Researcher: The binder covers a mostly helical surface near the C-terminal end of a Mesorhizobium response regulator receiver protein.

The target sequence is MQVLTGARILIVEDEFVVADDIARYFAGLGALILGPARSVAQAQPFVDHADAAVLDIDLNGTPVFPIADRLAERGVPFVFFSAYDRNVIPARLDHVANLVKSADRRKIIATLFPETGEQDGSDEPLNMRSLLPKLRLAARLIIPDAAAADRLVEMTLELAISEIADRPPEISTEQWLNSMLKHSVGRAAGLLH

The starting minibinder is MSDEEIAKAIIKAYKSGKFDEEKFDFGDELRDLLEFFKEGGKGFSDKTKAKFIQLFLKLKRRR

How do they meet?

Modeller: The binder's second and third helices, with the loop between them, lie across an oily patch that includes target Met128, Leu132, Leu157 and Ile161. Target Arg129, Arg136, Glu154 and Glu158 add charges around it. All structures and binding outcomes here are predictions, with no affinity measurements behind them.

Researcher: What happens with L33K, K51P and F52I in the binder?

Modeller: That mutant ranks far worse, with no reliable pose. Binder Phe52 originally nestles among target Met128, Leu131, Leu132 and Leu157, and isoleucine may fill that space poorly. Proline could also disrupt the third helix, where Lys51 lies along the target.

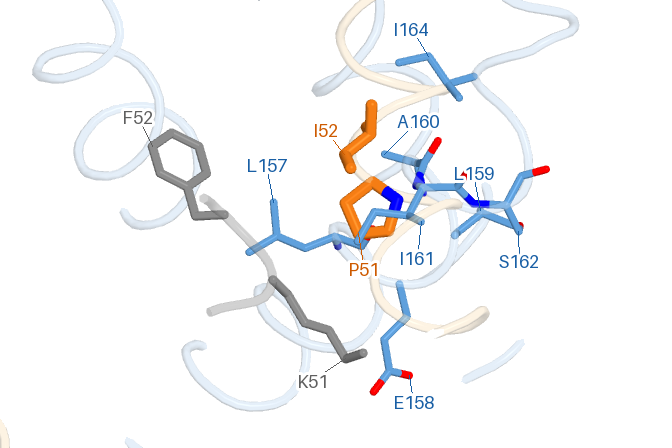
F52I and K51P overlaid on the earlier pose near target Leu157, Glu158 and Ile161, with old side chains gray, new ones orange and target residues blue. Each close-up shows one of several predicted models, with close polar atoms joined by dashes; only those that persist from model to model count as bonds in the text.

Researcher: And E29L, F36I and L55W?

Modeller: Computed binding drops sharply, and the placement is uncertain. Tryptophan may crowd the spot where binder Leu55 meets target Ala160, Ile161 and Trp176. Position 36 also gives up the ring that covers target Arg129, Leu132 and Pro133.

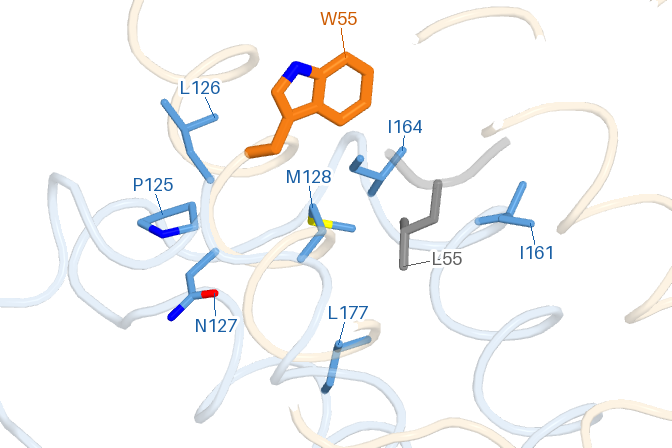
L55W overlaid on the earlier pose near target Met128, Ile161 and Ile164.

Researcher: How about D32N, L33A and F56E?

Modeller: This ranks far worse, without a dependable pose. Binder Phe56 rests on target Met128, an awkward neighbour for a charged glutamate. Position 32 also loses its negative charge beside target Arg129.

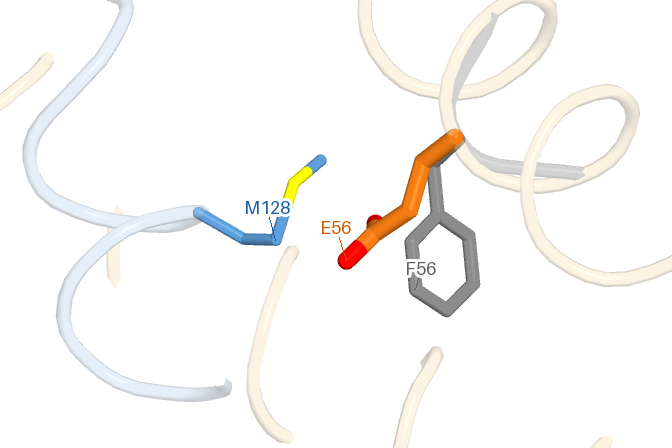
F56E beside target Met128.

Researcher: What about D32Y, G43Q and K51H?

Modeller: The modelled interaction gets weaker, and no trustworthy arrangement emerges. Histidine may not reproduce the way binder Lys51 stretches over target Leu157, Glu158 and Ile161, though either other substitution could be responsible.

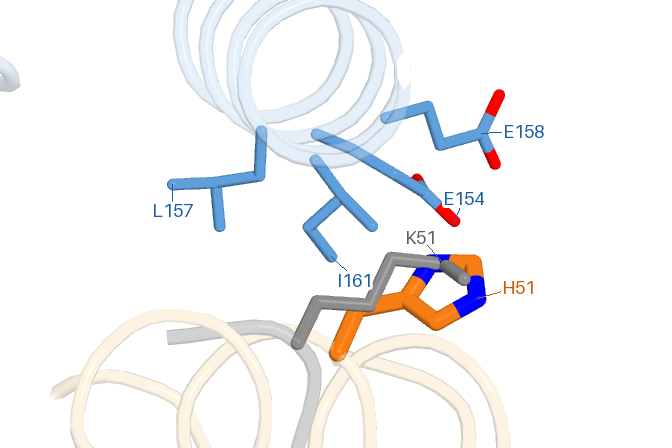
K51H near target Glu154, Leu157, Glu158 and Ile161.

Researcher: Take E29Q, T48K and L55I.

Modeller: They are predicted to bind much worse, again with an unresolved pose. Isoleucine branches nearer the backbone than leucine, which may spoil the fit at binder position 55. Lysine at 48 adds length where threonine just grazes target Glu154 and Leu157.

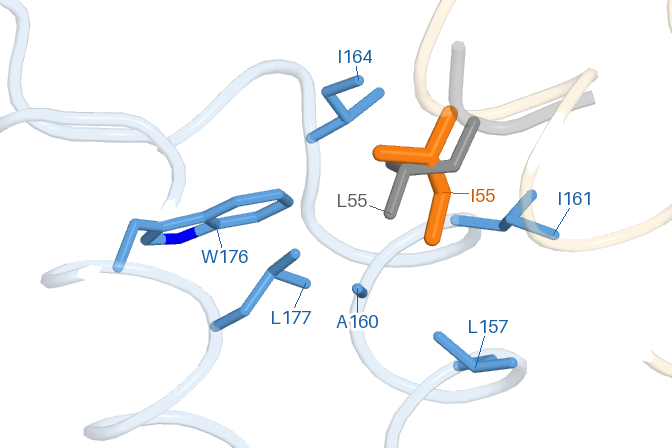
L55I near target Ala160, Ile161 and Trp176.

Researcher: What do E39A, K51R and K60I do?

Modeller: Computed binding goes down, so the starting design remains the current lead. Alanine cannot keep binder Glu39's salt bridge to target Arg129, and arginine may fit differently from Lys51. With no convincing pose, both explanations are tentative.

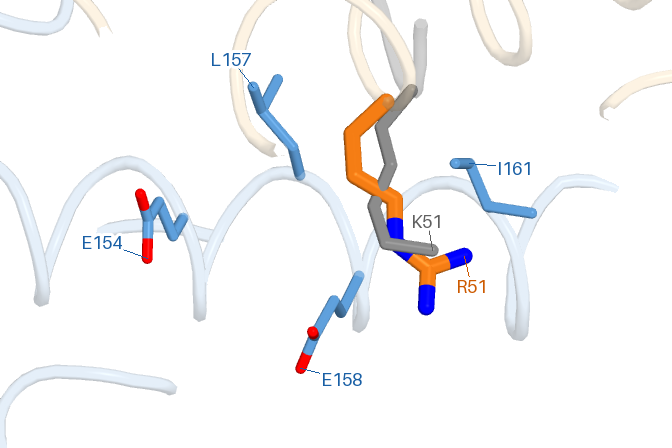
K51R near target Glu154, Leu157, Glu158 and Ile161.

Researcher: And E35D, G40E and G43S?

Modeller: This mutant ranks better and becomes the current lead, carrying all three forward. Binder Gly40's backbone bonds to target Ala72 and Gly75 give way to Glu40 touching target His95 and forming a salt bridge with Arg129. Binder Ser43 hydrogen-bonds to target Arg136, which glycine only brushed, while Asp35 makes no lasting contact. Binder Ser45 and Thr48 gain hydrogen bonds to target Glu154 as Lys47 loses its salt bridge there. The new polar pairings plausibly help together.

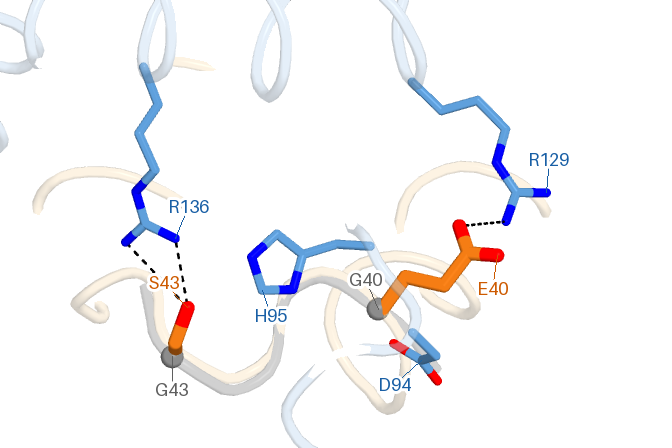
G40E and G43S near target His95, Arg129 and Arg136, with the old binder overlaid on the new pose.

Researcher: From there, what about L33E, S45R and R62I?

Modeller: The modelled interaction weakens. Binder Arg45 trades serine's hydrogen bond for a salt bridge to target Glu154, and Ile62 still touches target Ile164. However, position 33 moves from target Arg129 to Met128, putting a charge against an oily side chain, and binder Phe52 loses target Leu131. Those costs may outweigh the bridge.

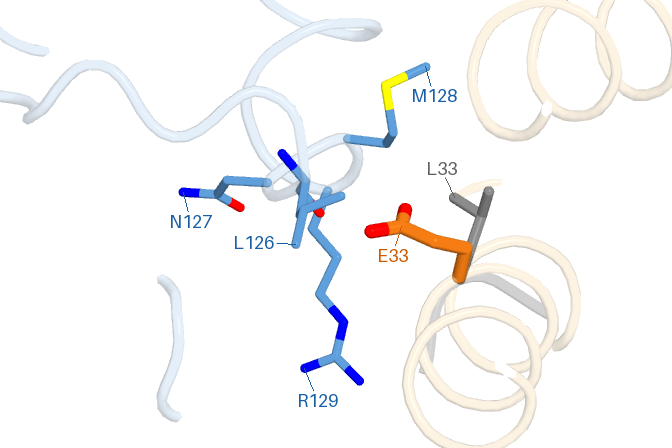
L33E near target Met128 and Arg129, with the old binder overlaid on the new pose.

Researcher: How do F44Y, Q54E and R63Q fare?

Modeller: Computed binding goes up, and all three enter the current lead. Binder Tyr44 keeps phenylalanine's contacts with target Leu132 and Arg136, Glu54 stays against target Ile161, and position 63 loses a faint touch on target Leu126. These nearly unchanged contacts don't explain the gain.

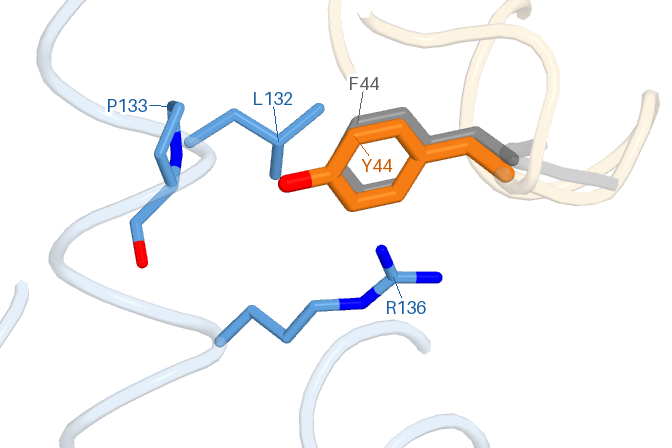
F44Y beside target Leu132, Pro133 and Arg136.

Researcher: What about F37L, Y44M and L59M?

Modeller: That ranks far worse. Binder Met59 keeps target Met128 and Ile164 and adds Leu126, Thr173 and Trp176, while Met44 retains tyrosine's partners. But binder Leu37 hardly reaches target Leu132, Thr48 loses it, and Glu40's bridge to target Arg129 breaks. Removing two rings beside Leu132 may cost more than the extra reach gains.

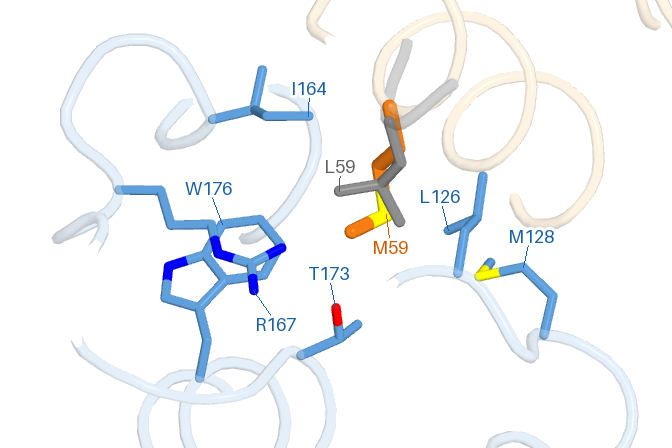
L59M among target Leu126, Met128, Ile164, Thr173 and Trp176.

Researcher: And Y44R, T48R and R62V?

Modeller: The modelled interaction gets much weaker, and the binder shifts. Its Arg44 forms a salt bridge with target Asp150, but leaves Leu132 and sits close to Arg136. Binder Arg48 abandons target Leu132 and Glu154 and approaches Arg151. Repulsion between these positive charges is a likely cost. Binder Val62 also lacks arginine's hydrogen bond to the backbone of target Ile164.

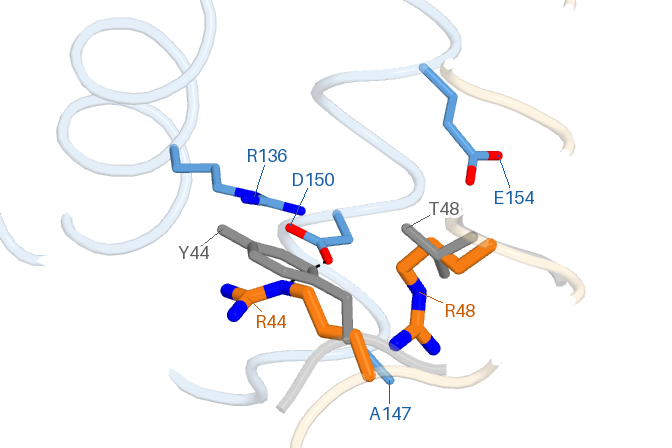
T48R and Y44R near target Arg136, Asp150 and Glu154, with the old binder overlaid on the new pose.

Researcher: Consider L33M, K51R and E54Y.

Modeller: This mutant is predicted to bind far worse. In a shifted pose, binder Arg51 forms salt bridges with target Glu154 and Glu158 but leaves Leu157 and Ile161. Binder Tyr54 loses Ile161 too, and Met33 moves from target Arg129 to Met128. The new bridges apparently cannot make up for the lost packing.

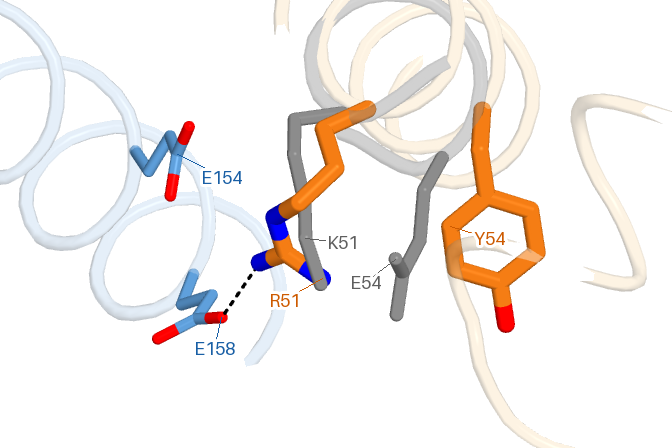
K51R and E54Y near target Glu154 and Glu158, with the old binder overlaid on the new pose.

Researcher: What happens with S45T, K47Y and L55I?

Modeller: It ranks worse. Binder Thr45 loses serine's hydrogen bond to target Glu154, and Tyr47 replaces a salt bridge to target Glu158 with a hydrogen bond. Binder Ile55 touches target Leu157 and Ile161 but misses Ala160 and Trp176, suggesting that shape matters even at equal size.

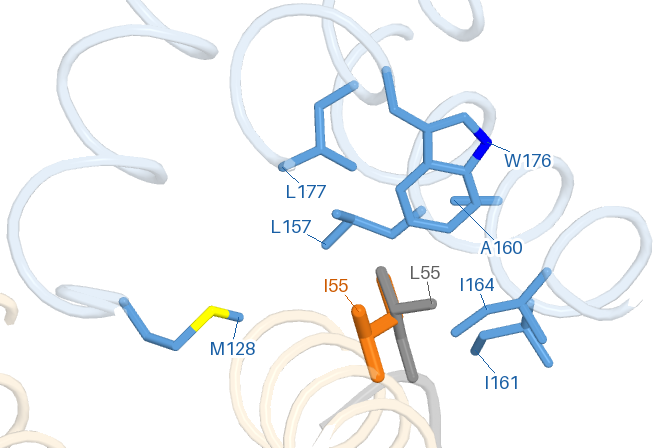
L55I among target Leu157, Ala160, Ile161 and Trp176.

Researcher: How about S43D, L55Y and K60W?

Modeller: Computed binding falls steeply. Binder Asp43 turns serine's side-chain hydrogen bond with target Arg136 into a salt bridge, and Tyr55 extends leucine's reach to target Ile164, Thr173 and Leu177. Yet binder Lys51 loses target Ile161, and Trp60 finds no steady partner. Tyrosine may be too bulky or polar here, but the contacts don't settle it.

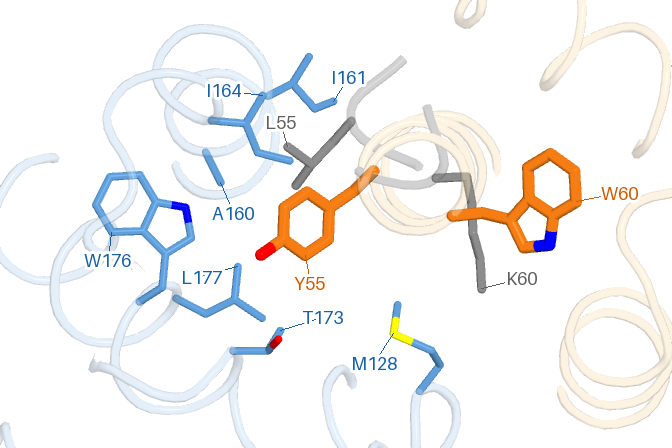
L55Y and K60W with target Met128, Ile161, Thr173 and Trp176.

Researcher: And F52Y, L55A and Q63R?

Modeller: The mutant ranks far worse. Binder Ala55 keeps only a glancing contact with target Ile161, probably leaving a gap. Tyr52 hydrogen-bonds to the backbone of target Met128 and Leu132 but loses Leu131. Binder Arg63 newly touches target Pro125, seemingly too little to compensate.

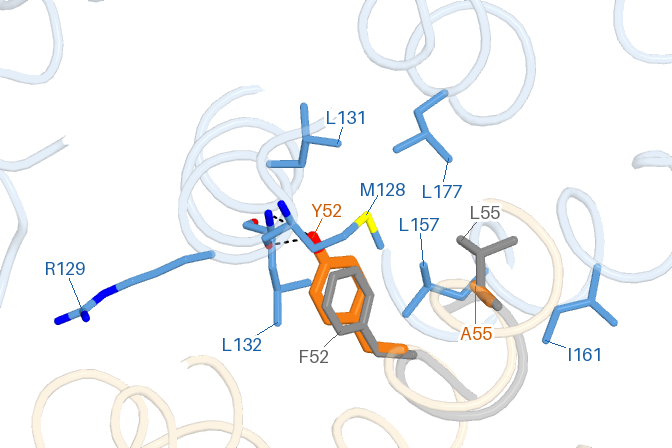
F52Y and L55A among target Met128, Leu131, Leu132, Leu157 and Ile161.

Researcher: What about D32A, F37L and Y44R?

Modeller: The modelled interaction is much weaker. The pose moves, and both binder salt bridges to target Arg129, from positions 32 and 40, disappear. Binder Leu37 scarcely meets target Leu132, while Arg44 again gains target Asp150 but crowds Arg136. Lost packing and poorer charge matching probably combine.

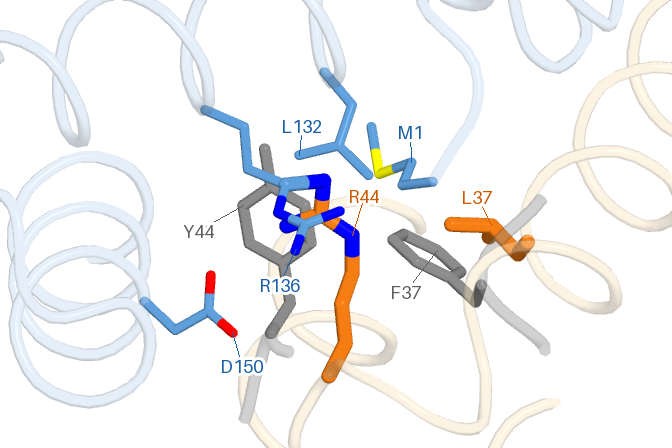
Y44R and F37L near target Leu132, Arg136 and Asp150, with the old binder overlaid on the new pose.

Researcher: Which design comes out best overall?

Modeller: The one carrying E35D, G40E, G43S, F44Y, Q54E and R63Q. It ranks far better than the start, and its interface is confidently predicted.

Its sequence is MSDEEIAKAIIKAYKSGKFDEEKFDFGDELRDLLDFFKEEGKSYSDKTKAKFIELFLKLKRRQ

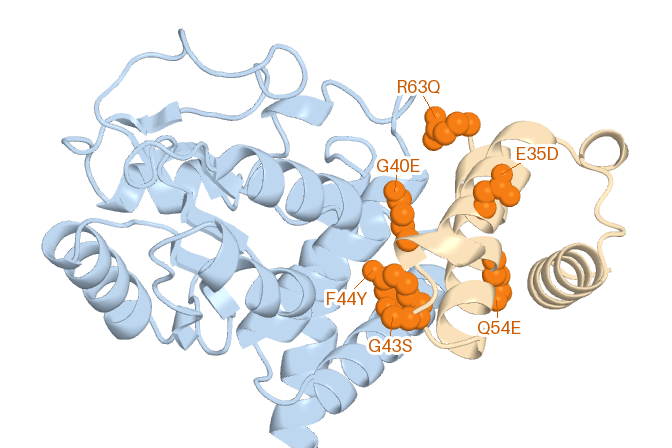
The final complex, with the target pale blue, the binder pale orange and side chains that differ from the start as orange spheres.

Researcher: What does this target want from a binder?

Modeller: Substitutions came in groups, so individual roles are inferred. The predictions favor a closely fitted oily core: aromatic rings at binder positions 36, 37, 44, 52 and 56 over the patch around target Met128 and Leu132, and leucines at 55 and 59 toward target Ile161, Ile164 and Trp176. Binder Lys51 supplies a long chain across target Leu157 and Ile161.

Around that core, they favor acids at binder positions 32 and 40 for target Arg129, and small hydroxyl side chains at 43 for target Arg136 and at 45 and 48 for target Glu154. Binder Lys47 pairs with target Glu158, and Arg62 bonds to the backbone of target Ile164.

They disfavor resizing or reshaping binder Leu55, removing the rings, placing arginine at 44 or 48 near the target's own arginines, and trading core packing for extra salt bridges.